Reshaping a minibinder against an Enterococcus IrrE-like protein

The starting design is an 86-residue helical minibinder that lays its first two helices against an IrrE N-terminal-like domain-containing protein from Enterococcus. All structures and binding changes here come from a computational model, and none is measured.

Target sequence: MEILRNRVIHLNWIEEEVEKVIKKCGTANPYEIAKAFDITISYHPLPKGHKGYSALHKRIRHIVLANNMTQNEMMAVLCHELGHSFLHPGINTTFFKDIASSSFESGVEYEANSFMFYLISKSIDINQFPSVYSFLNYINMPYSMEPYLENLIEGELQ

Starting design: MSEELKAYLPIVKEFLERFAKVLAEDIKEYNGGNDLSEEDRKYIREELEELLSEIAVALKKSGVDEDIVKEIVKEGKKEANKIFQK

Here is the predicted structure of the unmutated complex.
Amino acid sequence: MEILRNRVIHLNWIEEEVEKVIKKCGTANPYEIAKAFDITISYHPLPKGHKGYSALHKRIRHIVLANNMTQNEMMAVLCHELGHSFLHPGINTTFFKDIASSSFESGVEYEANSFMFYLISKSIDINQFPSVYSFLNYINMPYSMEPYLENLIEGELQ
Amino acid sequence: MSEELKAYLPIVKEFLERFAKVLAEDIKEYNGGNDLSEEDRKYIREELEELLSEIAVALKKSGVDEDIVKEIVKEGKKEANKIFQK
Repeated sequence: MEILRNRVIHLNWIEEEVEKVIKKCGTANPYEIAKAFDITISYHPLPKGHKGYSALHKRIRHIVLANNMTQNEMMAVLCHELGHSFLHPGINTTFFKDIASSSFESGVEYEANSFMFYLISKSIDINQFPSVYSFLNYINMPYSMEPYLENLIEGELQ
Repeated sequence: MSEELKAYLPIVKEFLERFAKVLAEDIKEYNGGNDLSEEDRKYIREELEELLSEIAVALKKSGVDEDIVKEIVKEGKKEANKIFQK
């Protein structure tokens, strides 16, 4: 109830951070955002179940993406890692495992996932998909992430 | 070599190389474009070892096996030393 009331009246702090980033860059495109903030993106084979890493060390901002992902999955993983880059300074290795296996067990992963879905919603109209599950399939994310979309797809169920 | 070592080591080497390049370019800018001194190279090497230490901590927190972390650190130190032998 409180969360729904806050979303109707006000953006939460994560959504506010996404809006600040978009305003500063003039775009919601995550690749353009990375470029604007001098975040290096590199592509590597990663262990099975690992999709990306993020690191912020002094003046070096770096995101590593698995090189065996679809374009849509890669975009989503990049949005998640940007969440870490803007919200969680330091070296973040939470994507050493599958994003689904870690997404609901820590506050930092919850925050990065919230950042991801809100940022994606600024460029992809989630309501154009037949269901939340068809959208999650489109970006190759597990169905267990449905709760993140509840506030973004007002009217998906209505 | 384990699959984790094969995956992590190239990434660690890339991060060390990029960090060294940024530091070297900054120092050259301060020096009016002159080549790096031995003191500059020592400073960069120390910064690379600090970065490698932080990477080791992050890998341990993520549950990477201690033996794999030790091997990554060992190979990372070799890479840091090679960067200045070019």

Binder helix 1 runs along the target's strands, setting Ile11 against target His44 and Val64, and Phe15 against target Ala55, His57, Ile60 and His62. On binder helix 2, Glu47 and Glu50 form salt bridges with target Lys58, Glu54 hydrogen-bonds to target His57, and Leu59 rests on target Phe96.

Each step makes replacements in the template, the best binder so far, and is compared with it.

Step 1. Do Pro10→Gln, Phe15→Thr and Ala58→Gly cost us anything in binding? Result: No cost; predicted binding holds. The binder shifts, and Thr15 meets target Tyr53 instead of the patch Phe15 covered. Binder Ile11 moves onto target Leu46, while positions 10 and 58 make little or no contact. The new contacts may offset the lost ones. The template stays.

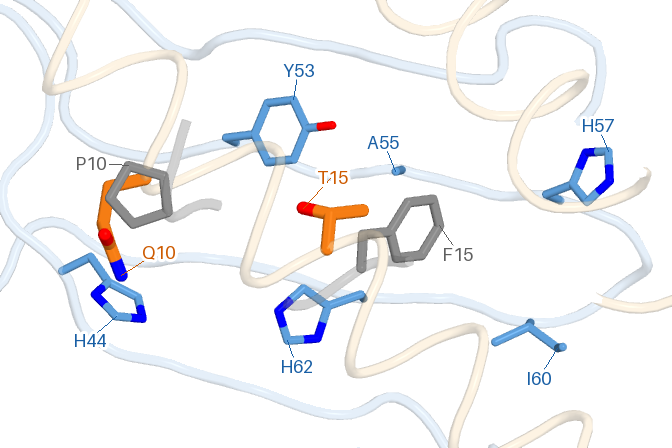
Phe15→Thr and Pro10→Gln near target His44, Tyr53 and His62, with old side chains gray, new ones orange and target residues blue. Dashes in these pictures mark polar contacts in a single prediction; the description keeps to bonds found in a majority of the models.

Step 2. What do Glu4→Gln, Phe15→Lys and Arg18→Tyr do to the interaction? Result: They loosen the predicted interaction. The variant has no reliable pose, so its contacts are unknown. Burying a charged lysine in the ring's place could be costly, though Arg18, which lay against target Thr40, also changes.

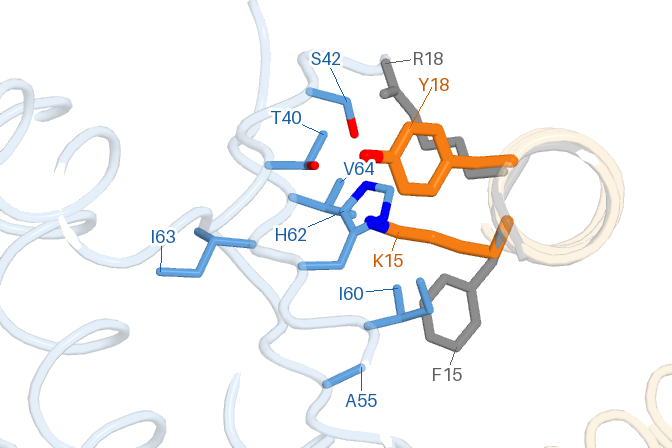
Phe15→Lys and Arg18→Tyr, overlaid on the template's pose, near target Thr40, Ile60 and His62.

Step 3. Is the binder improved by Tyr8→Glu, Leu51→Glu and Ala58→Leu? Result: It appears not; predicted binding worsens. In the template, Tyr8 lies against target Pro47 and Phe96, and Leu51 against target His57. Carboxylates may be poor substitutes for that packing, but the model cannot place this variant well enough to tell.

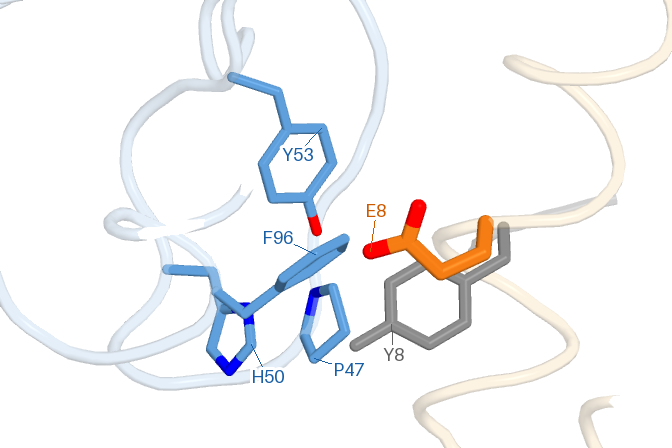
Tyr8→Glu, overlaid on the template's pose, near target Pro47 and Phe96.

Step 4. Would swapping the template for the Phe15→Ile, Arg18→His and Lys28→Ala variant improve our hit? Result: Yes, a large predicted improvement. Where Arg18 only leaned on target Thr40, His18 nestles against target Thr40 and His62 and hydrogen-bonds to both. Ile15 keeps just target His62 from the phenylalanine's partners, binder Leu23 reaches target Ile60, and position 28 stays off the interface. Histidine's compact polar ring plausibly suits its polar neighbours, but the credit cannot be divided. All three replacements enter the template.

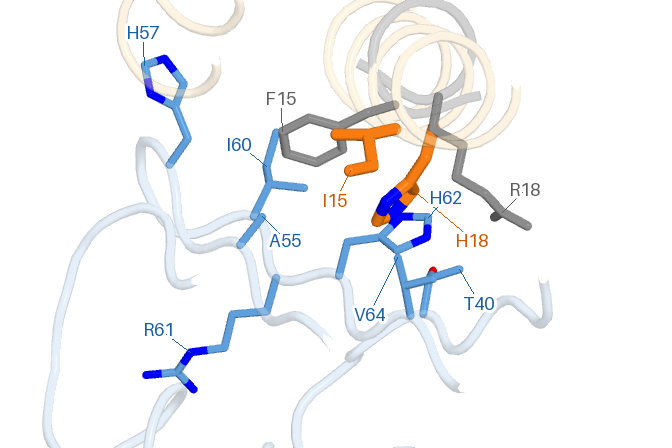
Phe15→Ile and Arg18→His near target Thr40, Ile60 and His62.

Step 5. How does predicted affinity change with Pro10→Asn, Glu14→His and Phe19→Tyr? Result: It falls sharply. No dependable pose emerges to explain why. The template's Glu14 touches target His44, and its Phe19 sits against target His57 and Ile60, where an added hydroxyl might be hard to bury.

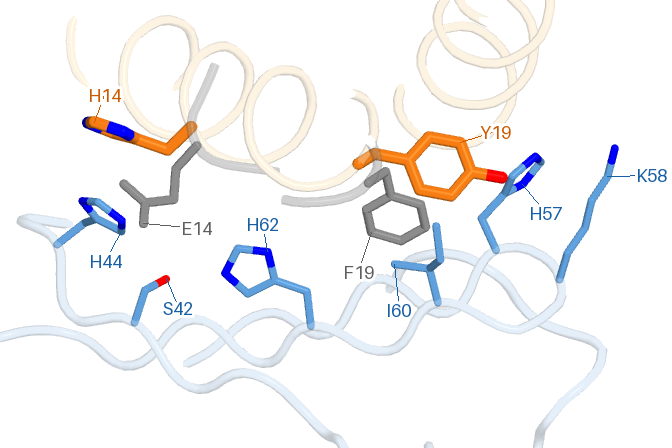
Phe19→Tyr and Glu14→His near target His44, His57 and Ile60.

Step 6. Do Ile11→Asn, Val22→Thr and Leu23→Val cost us any binding? Result: Yes, much predicted binding is lost. The template's Ile11 covers target His44, Tyr53 and Val64, while its Val22 and Leu23 meet target Ile60. Making these side chains polar or shorter probably erodes hydrophobic packing, although the variant's placement is uncertain.

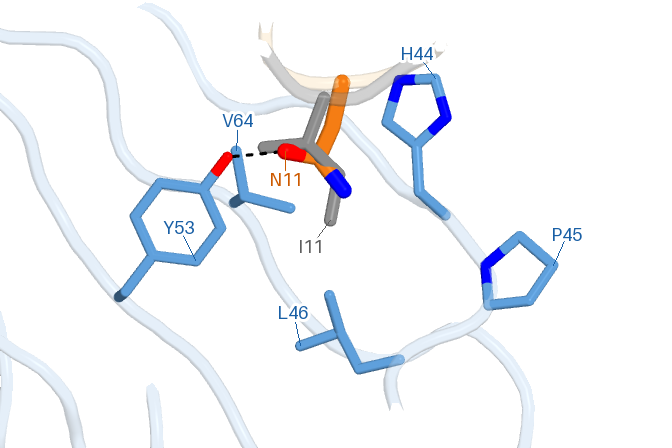
Ile11→Asn near target His44, Tyr53 and Val64.

Step 7. What does Ala58→Ile do to the interaction? Result: It loosens the modelled interaction. Ala58 tucks against target Ile91 and Thr93, with a backbone hydrogen bond to the latter. Ile58 touches target Thr93, Thr94 and Phe95 but lacks that bond, and binder Glu50 loses its salt bridge to target Lys58. The branched side chain may be too bulky here.

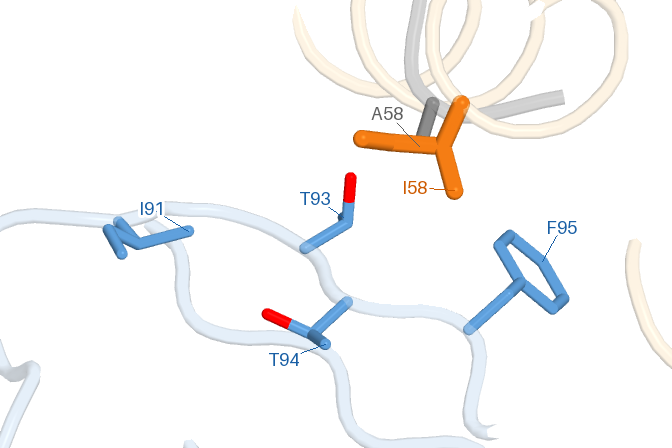
Ala58→Ile near target Ile91, Thr93, Thr94 and Phe95.

Step 8. Is the binder improved by Ala7→Ile, Glu14→Thr and Ala58→Ser? Result: It appears so; predicted binding strengthens. Ser58 trades alanine's contacts for a hydrogen bond to the backbone of target Thr93, suggesting that a small polar group fits. Positions 7 and 14 keep their partners, target Pro47 and His44, and binder Ser62 gains a bond to the backbone of target Phe95. Any of the three replacements may contribute, and all carry forward.

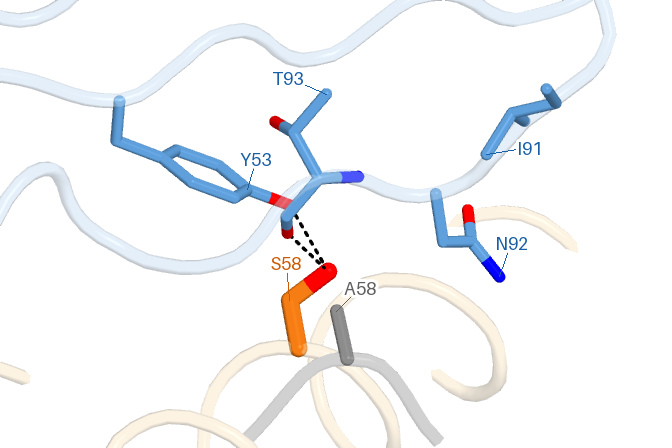
Ala58→Ser near target Tyr53, Asn92 and Thr93.

Step 9. Would adopting Glu47→Gln, Glu54→Leu and Ser58→His improve our hit? Result: No, it is a large predicted setback. Both template glutamates hydrogen-bond to target His57. Leucine's side chain cannot do that, and histidine may crowd position 58, but without a trustworthy pose these explanations remain guesses.

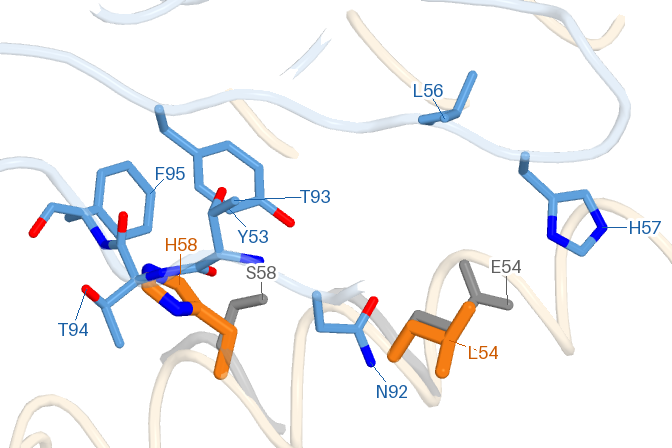
Ser58→His and Glu54→Leu, overlaid on the template's pose, near target His57, Asn92 and Thr93.

Step 10. What happens to predicted affinity with Ile7→Met, Glu54→His and Ser58→Ile? Result: It falls. Met7 spreads from target Pro47 onto Pro45 and Leu46 as well. His54 rests on target Asn92 and Thr93, and Ile58 on target Tyr53 and Thr93, but both positions lose their hydrogen bonds. The binder also loses contacts with target Phe95. The added packing apparently fails to compensate.

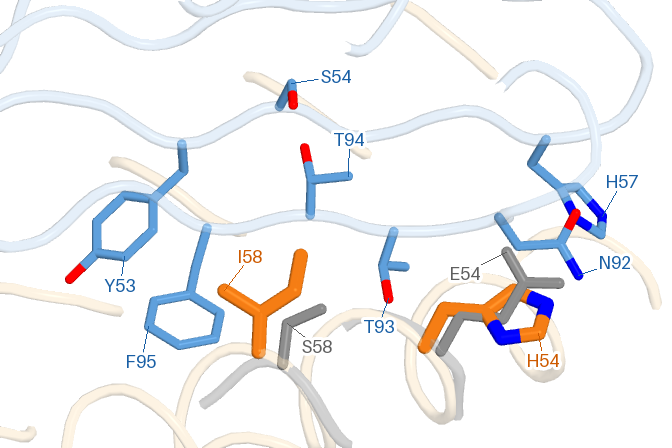
Ser58→Ile and Glu54→His near target Tyr53, His57, Asn92 and Thr93.

Step 11. Is there a binding cost to Met1→Pro, Tyr8→Phe and Asn81→Glu? Result: No; predicted binding is about the same. Phe8 touches target Pro47 and Phe95 just as the tyrosine does, so the hydroxyl looks dispensable. Positions 1 and 81 make no lasting contact either way. The template is unchanged.

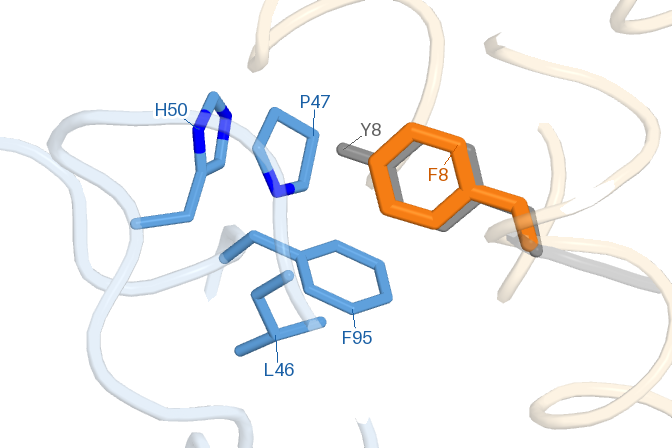
Tyr8→Phe near target Pro47 and Phe95.

Step 12. What does Leu59→Phe do to the interaction? Result: It tightens the predicted interaction. Position 59 switches partners from target Phe95 to Tyr53, and binder Ser58 gives up its bond to the backbone of target Thr93. Packing between the two aromatic rings plausibly outweighs that loss. Phe59 joins the template.

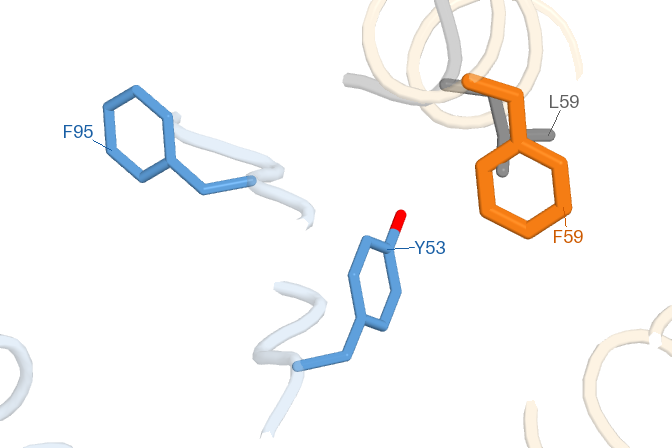
Leu59→Phe near target Tyr53 and Phe95.

Step 13. Is the binder improved by His18→Leu, Asp26→Gln and Ser58→Asp? Result: It appears not; predicted binding worsens greatly. Leu18 still touches target His62 but loses the hydrogen bonds to it and to target Thr40. Asp58 keeps the serine's current bond to target Tyr53 and adds one to target Asn92, while Gln26 only grazes target Ile60. Losing histidine's bonds, or confining a charge at position 58, could be responsible.

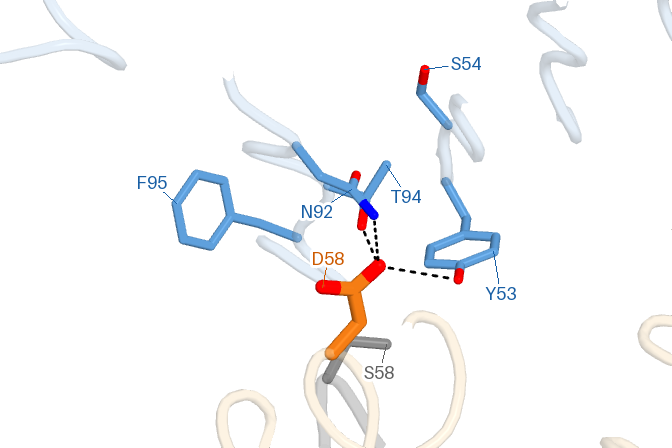
Ser58→Asp near target Tyr53, Asn92 and Thr94.

Step 14. Would switching to the Val22→Thr, Leu51→Phe and Ser62→Met variant improve our hit? Result: No, it is predicted to be a lateral change. Thr22 stays on target Ile60, and Phe51 reaches target Ala55 as well as His57. Met62 packs against target Phe96 instead of bonding to its backbone, while binder Ile15 slips off target Tyr53 and Val64. Gains and losses seem to cancel, and the template stays.

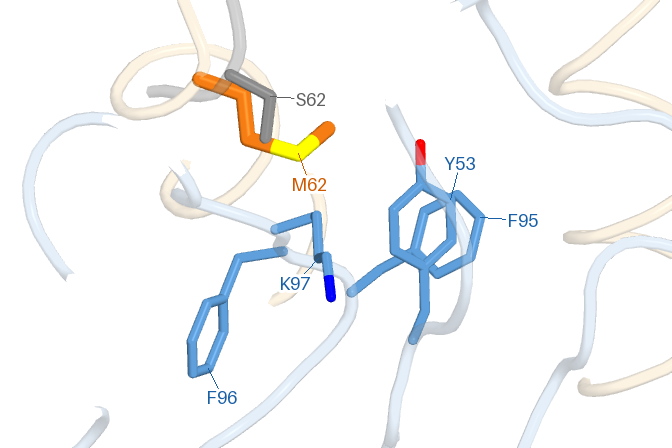
Ser62→Met near target Phe95, Phe96 and Lys97.

Step 15. How does predicted affinity respond to Glu54→Val? Result: It falls. Glu54 hydrogen-bonds to target His57 and Asn92, whereas the short, nonpolar valine merely touches the latter. Binder Phe59 also leaves target Tyr53. This lone replacement suggests that glutamate's reach and polar tip matter.

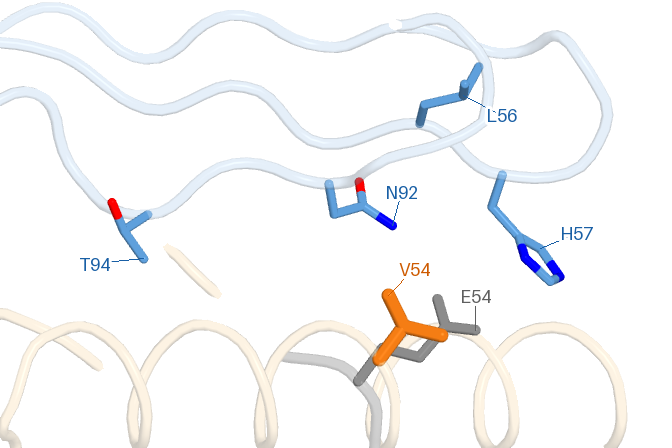
Glu54→Val near target His57 and Asn92.

The best design is the template from step 12, predicted to bind far better than the start, with a confidently modelled interface. It carries Ala7→Ile, Glu14→Thr, Phe15→Ile, Arg18→His, Lys28→Ala, Ala58→Ser and Leu59→Phe.

Final design: MSEELKIYLPIVKTILEHFAKVLAEDIAEYNGGNDLSEEDRKYIREELEELLSEIAVSFKKSGVDEDIVKEIVKEGKKEANKIFQK

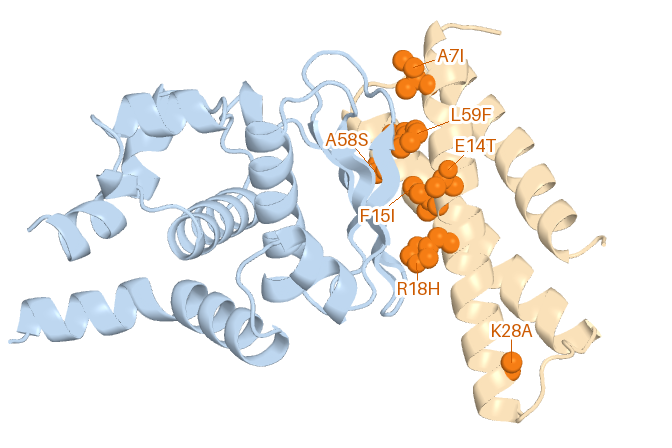
The final complex, with the target pale blue, the binder pale orange and side chains that differ from the start as orange spheres.

On helix 1, the predictions favor a hydrophobic stripe: Ile7 and an aromatic residue 8 at target Pro47, Ile11 and Ile15 around target Val64, and Phe19 and Leu23 at target Ile60. Within it, His18 supplies hydrogen bonds to target Thr40 and His62.

On helix 2, they favor glutamates at 47 and 54 facing target His57, a small residue such as serine at 58, and phenylalanine at 59 against target Tyr53. The clearest things to avoid are bulk at 58 and a nonpolar side chain at 54. Less certainly, since those replacements came in groups, the predictions also disfavor charge at 8, 15 or 51, a polar residue at 11, and the loss of hydrogen bonding at 18.